The binder covers a surface of the YdhG-like domain-containing protein from Cytophagales that is formed by two helical stretches and a loop rich in acidic residues. The binder is a nanobody, numbered sequentially along its chain rather than by an antibody scheme. All structures and outcomes described here are computed, and no affinity has been measured.

Target sequence: MYLSQIRVASLPPNIVGMKTLDNFYASLPDATQSCLLALRDLILAQSERLTPAWKWNTPFFDYKGRYLFYLSARHKKLDCPYIGVVNGNEFDHPALTLGNRAQIKIMFINPEEDLPVEQITEVLQLAMAQRDQPNSRT

Starting nanobody: EVQLVESGGGLVQTGDSLRLSCAASGSNLIFYAMAWFRQAPGKQRELVARVRAYGPPEYADFAKVRFTISRDTAKQTVYLQMSSLRPEDTAVYYCAVRRSGEDYWGQGTQVTVSS

The two are predicted to dock like this:
Amino acid sequence: MYLSQIRVASLPPNIVGMKTLDNFYASLPDATQSCLLALRDLILAQSERLTPAWKWNTPFFDYKGRYLFYLSARHKKLDCPYIGVVNGNEFDHPALTLGNRAQIKIMFINPEEDLPVEQITEVLQLAMAQRDQPNSRT
Amino acid sequence: EVQLVESGGGLVQTGDSLRLSCAASGSNLIFYAMAWFRQAPGKQRELVARVRAYGPPEYADFAKVRFTISRDTAKQTVYLQMSSLRPEDTAVYYCAVRRSGEDYWGQGTQVTVSS
């Protein structure tokens, strides 16, 4: 299953998946683990309504019970971590790239630099704000 | 708005320990790189230790053995644990953060180590 197609069905919470999520982080090389754990903590800090989840062998973050973000330790081509934004096609930000995906944009993270906290925070807040808007606007 | 408030300084004797605290106010500040600097009378301000969102801390040579920097993300607080203090550690200790190319400093906390 490609991550660009994760919208097909809603999956229930999985308690066994939470143990697998912890093992996913613990199994990463030290530098990558440190980077992804910092990204996880930054994401979770943005709202009490964000919760960690394990879906499609990937660390996800549900916003108000619906998956919105995920982390990848390694992009196949660029060999760096990235943040995935579900429905990122619905807004623009300079740090987000659609590529060949239909509905998911990603933000690459350079693990050799300090976290771009302002850019990450802008992306996360835009995505949550988009989710908070009603479908029909007057 | 960014505010950094240092505390924990005081008068101590040679060989004592102190823990300095830096409370950071501002959205997501604890995820930026944060540092302790010190300035003794008549000397230039110098790095003591730096901690980033991830990866190992950085220490000045004089601090590597005796000082430990750490952070508490939930409290948005950075600490400097100082052990085996010497009179030459007497200085004003400043907390600092660099955000978007701008440096922000606390007002400092005095540490005085007597013989």

On the target, one helical stretch runs from S34 to Q46, the loop spans N110 to L115, and the other helical stretch carries V117, E118 and T121. Each variant makes one edit to the parent sequence, meaning the best design so far.

The first edit, F31->V, falls in the binder's CDR1, where the phenylalanine rests against target residues D41, L42, A45 and V117. It is expected to hurt badly. The variant has no reliable docked position, perhaps because valine is too small to cover the helical surface beneath the ring.

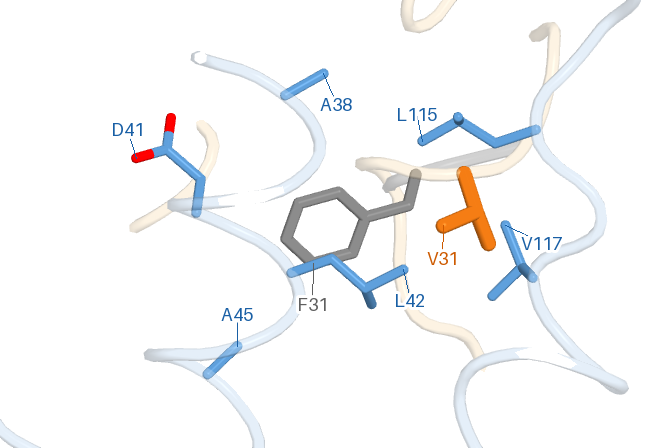
F31->V overlaid on the parent pose near target L42, A45 and V117, with the old side chain gray, the new one orange and target residues blue. The close-ups each come from a single predicted structure, whose polar contacts are dashed; the text goes by what most predictions agree on, which may be fewer bonds.

In CDR2, G55->L replaces a glycine whose backbone hydrogen-bonds to target S34. Predicted affinity is much higher, and this variant becomes the parent sequence. The leucine lies against target E112 and E113, while the S34 bond and binder F31's contact with target V117 disappear. The gain probably comes from new packing along the loop, since even acidic residues offer nonpolar carbons.

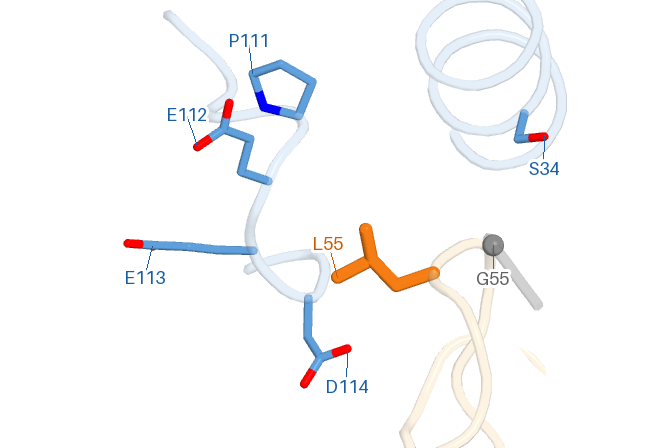
G55->L with target S34 and P111 to D114.

R52->H alters the CDR2 arginine that forms a salt bridge with target D114. The variant is expected to be a much stronger binder, and the edit is carried forward. Histidine both hydrogen-bonds to D114 and packs against it. Binder L55 now reaches D114 too, although binder Y54 loses a hydrogen bond to the backbone of target N110. A compact polar ring seems to fit this spot better than a long charged chain.

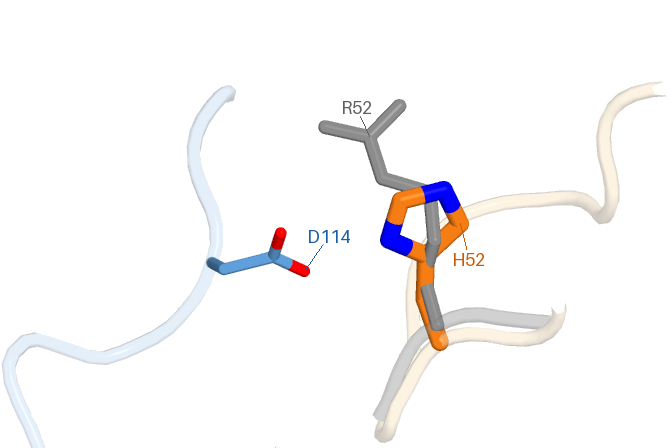
R52->H beside target D114.

With both edits in place, F31->L exchanges the ring lying on target D41, L42 and A45 for a branched aliphatic group. This is expected to reduce affinity sharply. No dependable complex emerges, suggesting that hydrophobicity alone is insufficient here.

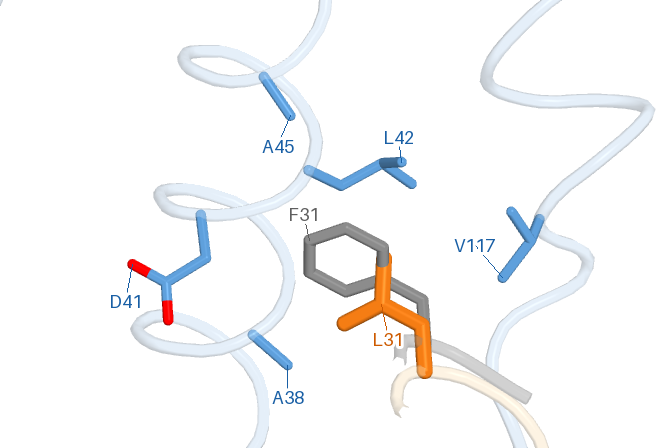
F31->L with target A38, D41, L42, A45 and V117.

The CDR3 edit R99->N changes an arginine that only grazes target E118. Predicted affinity is lower. Asparagine is just as peripheral, so direct contacts do not explain the result, though losing a positive charge near an acidic surface may contribute.

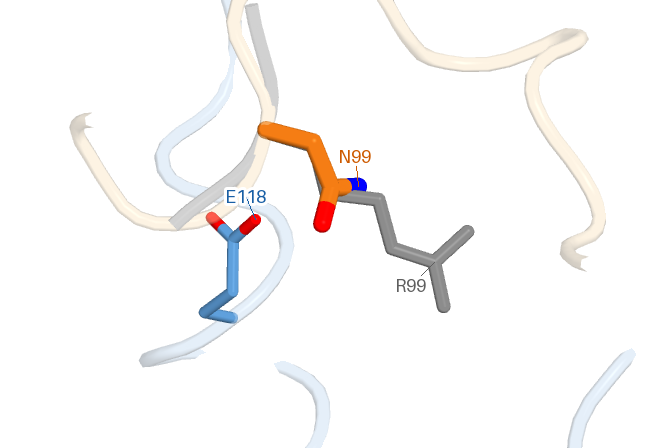
R99->N near target E118.

Binder Y54, in CDR2, packs against target S34, C35, A38, P111 and L115 and hydrogen-bonds to the backbone of P111 and E113. The edit Y54->F, which removes only its hydroxyl, is predicted to be very harmful. The variant cannot be placed confidently on the target, which suggests that the hydroxyl secures the ring against the loop.

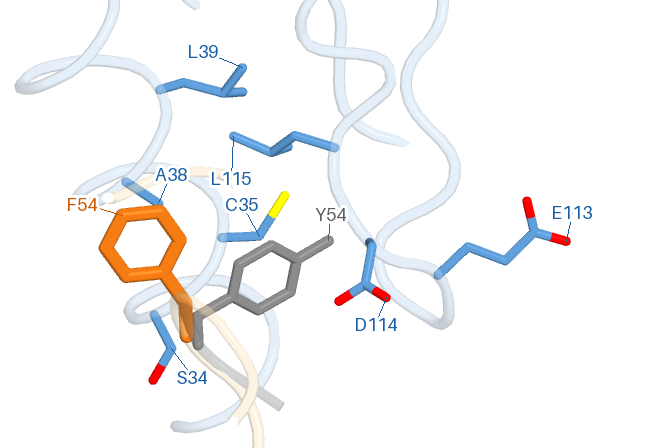
Y54->F overlaid on the parent pose, with target S34, C35, A38, E113 and L115.

F31->M puts a flexible side chain in place of the binder's ring on target D41, L42 and A45. A far weaker binder is expected, and its docking is uncertain. Methionine has the reach of phenylalanine but presumably lacks the flat, rigid face this surface needs.

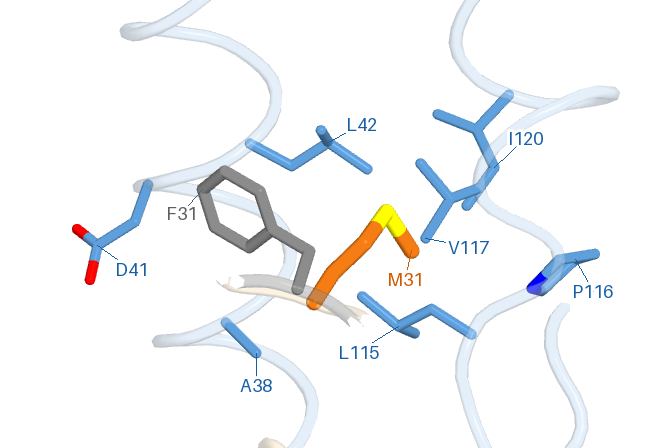
F31->M overlaid on the parent pose, with target A38, D41, L42 and V117.

N28->V replaces the CDR1 asparagine that, in the current parent sequence, hydrogen-bonds to target Q46. The edit is expected to hurt considerably. Valine makes no lasting contact with the target and is probably too short to offer anything in return for the lost bond.

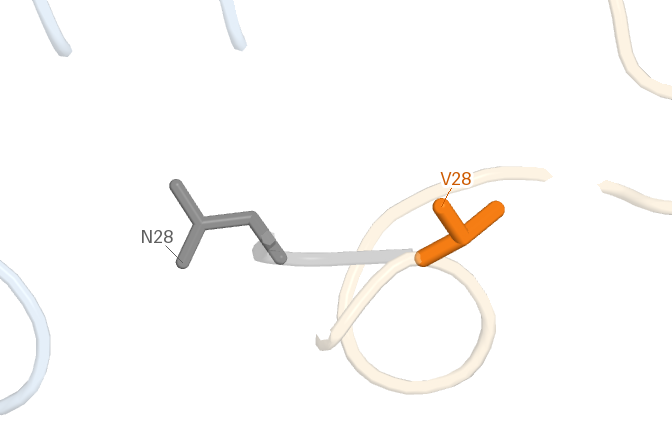
N28->V with the old binder overlaid on the new pose and no target residue close enough to be drawn.

Y54->W enlarges the binder's ring that sits between target helix and loop and bonds to the backbone of P111 and E113. Predicted affinity is much lower. Tryptophan packs against the same target residues as tyrosine but makes neither hydrogen bond, so packing alone appears not to satisfy this site.

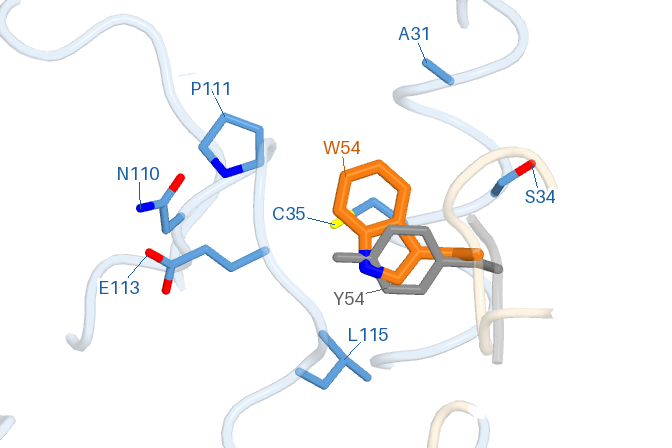
Y54->W with target S34, C35, P111, E113 and L115.

F31->D introduces a carboxylate where the binder's phenylalanine meets target D41, L42 and A45. It is expected to reduce affinity greatly, and no convincing binding arrangement is found. Besides losing the ring, the variant would bring a negative charge close to D41 and to nonpolar side chains, which is likely unfavorable.

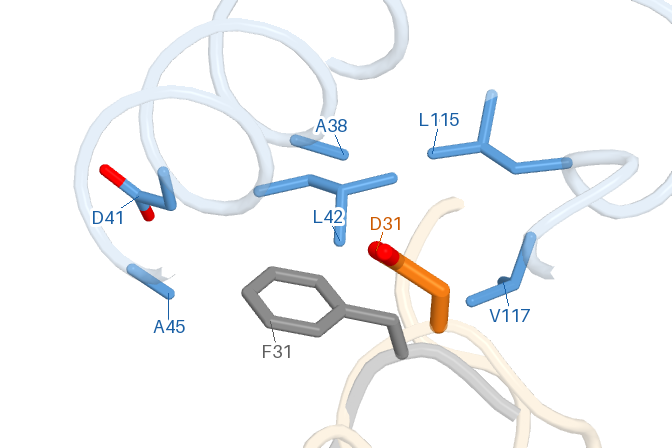
F31->D overlaid on the parent pose, with target D41, L42, A45 and V117.

The neighboring binder residue, Y32, contacts target V117 and E118 and hydrogen-bonds to the latter. With Y32->L, the variant is expected to be a weaker binder. Leucine keeps the V117 contact but loses both interactions with E118, which probably require the longer, hydroxyl-bearing side chain.

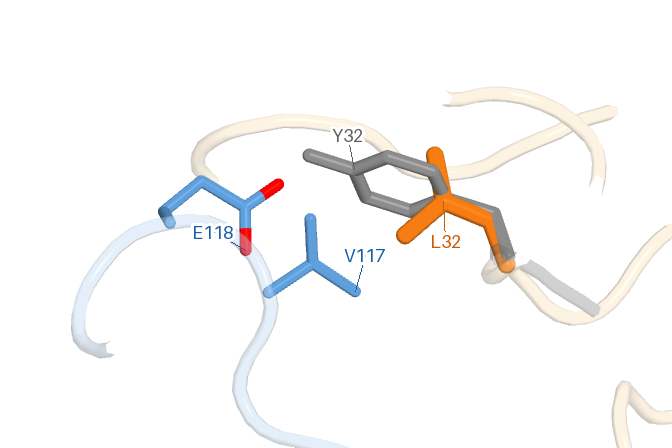
Y32->L with target V117 and E118.

L55->V shortens the binder's leucine lying along target E112, E113 and D114. This edit is predicted to be strongly harmful. The complex is no longer modelled with confidence, possibly because valine branches too near the backbone and cannot reach along the loop.

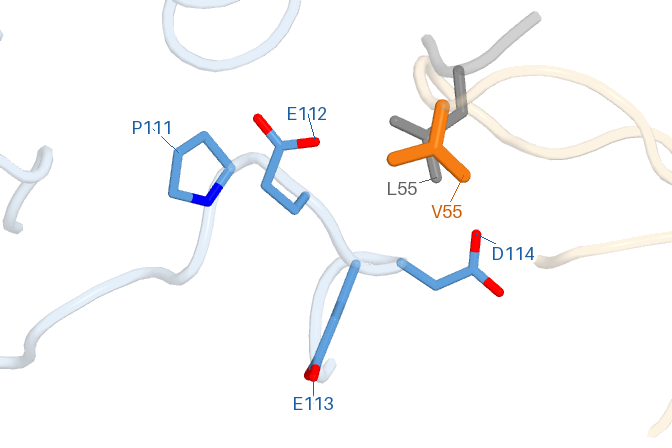
L55->V with target P111 to D114.

Y54->R offers a long, charged hydrogen-bond donor in place of the binder's tyrosine, which touches the target's S34 to A38 segment and the loop backbone. Predicted affinity is far lower, with no well-defined pose. Arginine probably cannot reproduce the ring's fit in this partly nonpolar site.

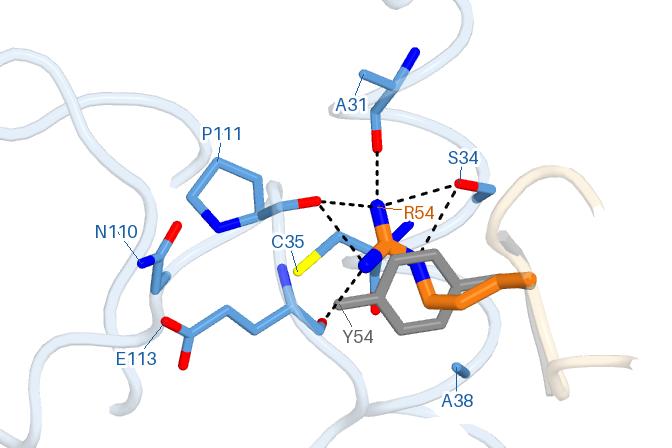
Y54->R with target S34, C35, A38, P111 and E113.

L55->M substitutes an unbranched chain for the binder's leucine on target E112, E113 and D114. It is expected to hurt substantially. Methionine touches the same residues, though binder H52 stops packing against D114. That small change hardly explains so large an effect, but leucine's shape may help seat the histidine.

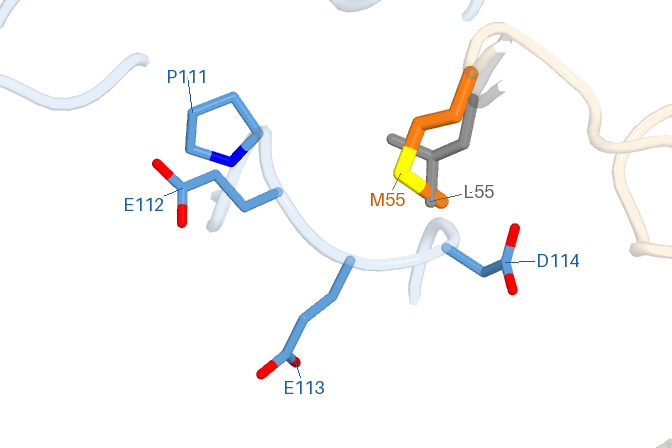
L55->M with target P111 to D114.

In Y54->N, a small amide replaces the binder's ring that spans target C35, A38, P111 and L115. The variant is expected to be a much weaker binder and finds no trustworthy placement. Asparagine can form hydrogen bonds, but is likely too short to fill the site and reach the loop backbone.

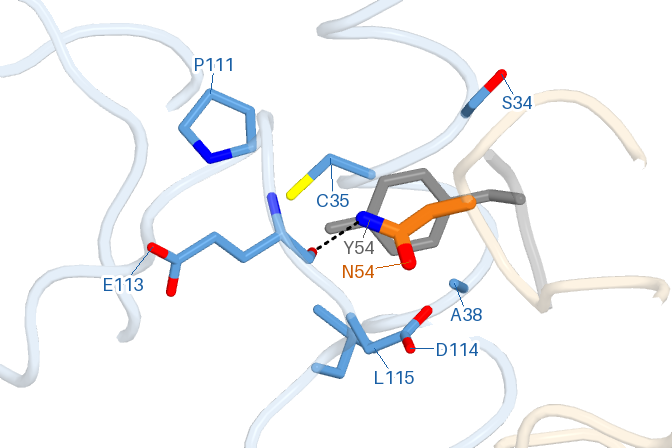
Y54->N with target S34, C35, A38, P111, E113 and L115.

F31->I sets a beta-branched hydrophobic residue where the binder's ring covers target D41, L42 and A45. Predicted affinity is much lower, and the binding mode is unresolved. As with the other aliphatic replacements, the missing aromatic face is the likely cause.

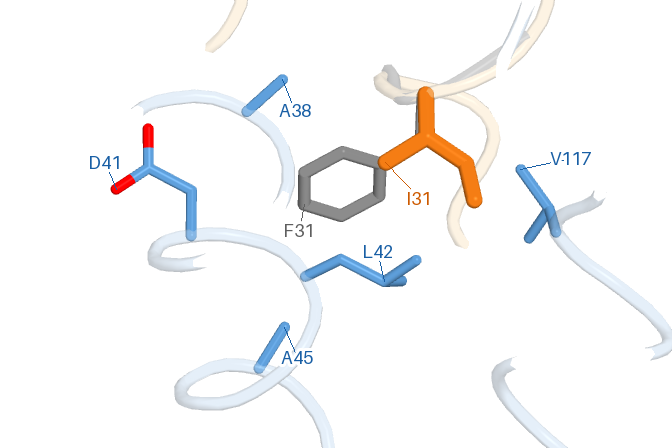
F31->I overlaid on the parent pose, with target A38, D41, L42, A45 and V117.

Y54->D places a short acid at the binder position that packs between helix and loop and bonds to the backbone of target P111 and E113. The edit is predicted to be severely harmful, leaving no credible docked structure. Aspartate lacks the ring, cannot ordinarily donate a hydrogen bond and may be repelled by the acidic loop.

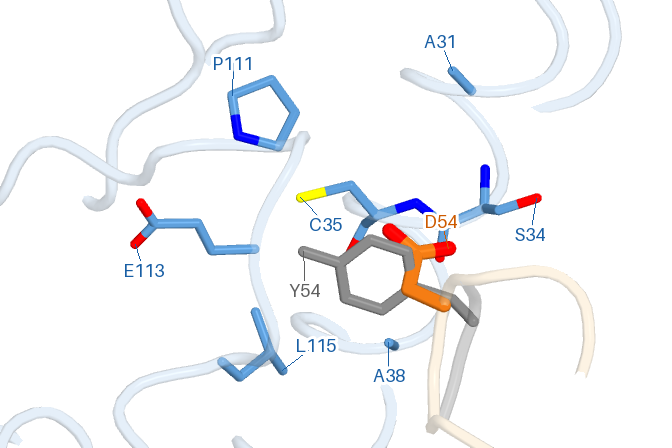
Y54->D overlaid on the parent pose, with target S34, C35, A38, P111, E113 and L115.

N28->L exchanges the binder's hydrogen bond to target Q46 for a nonpolar side chain. It is expected to enhance affinity, and the edit is kept. Leucine packs against target L42 and V117, linking the two helical stretches. Comparison with valine suggests that the Q46 bond is dispensable when the replacement is long enough to reach this hydrophobic patch.

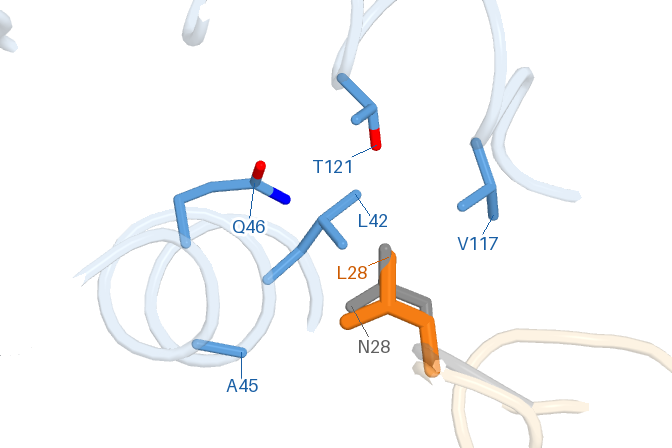
N28->L with target L42, A45, Q46, V117 and T121.

The best design overall combines G55->L, R52->H and N28->L. Its interface is modelled with confidence, and its predicted affinity is far higher than that of the starting nanobody.

Final nanobody: EVQLVESGGGLVQTGDSLRLSCAASGSLLIFYAMAWFRQAPGKQRELVARVHAYLPPEYADFAKVRFTISRDTAKQTVYLQMSSLRPEDTAVYYCAVRRSGEDYWGQGTQVTVSS

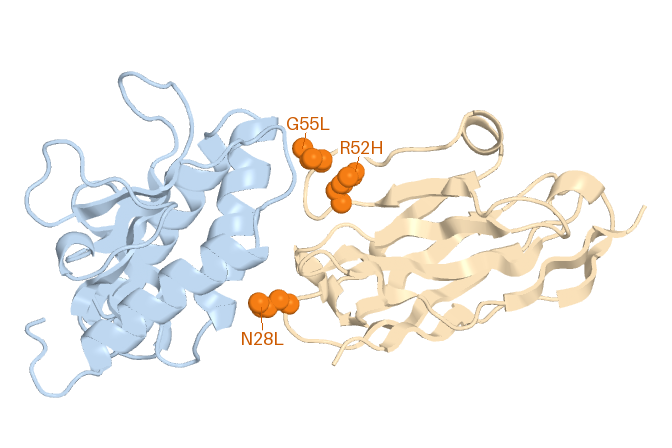
The whole final complex, with the target pale blue, the binder pale orange and the side chains that differ from the start shown as orange spheres.

On the target's helices, the predictions favor nonpolar cover from CDR1: a leucine at binder position 28 reaching target L42 and V117, and a phenylalanine at 31 over D41, L42 and A45. Target E118 is met by hydrogen bonds from binder Y32 and from S100, which was never varied, and arginine is preferred to asparagine nearby at 99. Between helix and loop, binder position 54 calls for tyrosine, apparently for both its ring and its hydroxyl. Along the acidic loop, the predictions favor close packing, with histidine rather than arginine at binder position 52 against target D114, and leucine at 55 along E112 to D114.

The changes they disfavor are aliphatic or acidic residues at binder position 31, every tested replacement of Y54, leucine at 32, valine at 28 or 55, and methionine at 55. Many of these look conservative, which suggests that this surface selects for the exact length and shape of a side chain as well as its chemical class.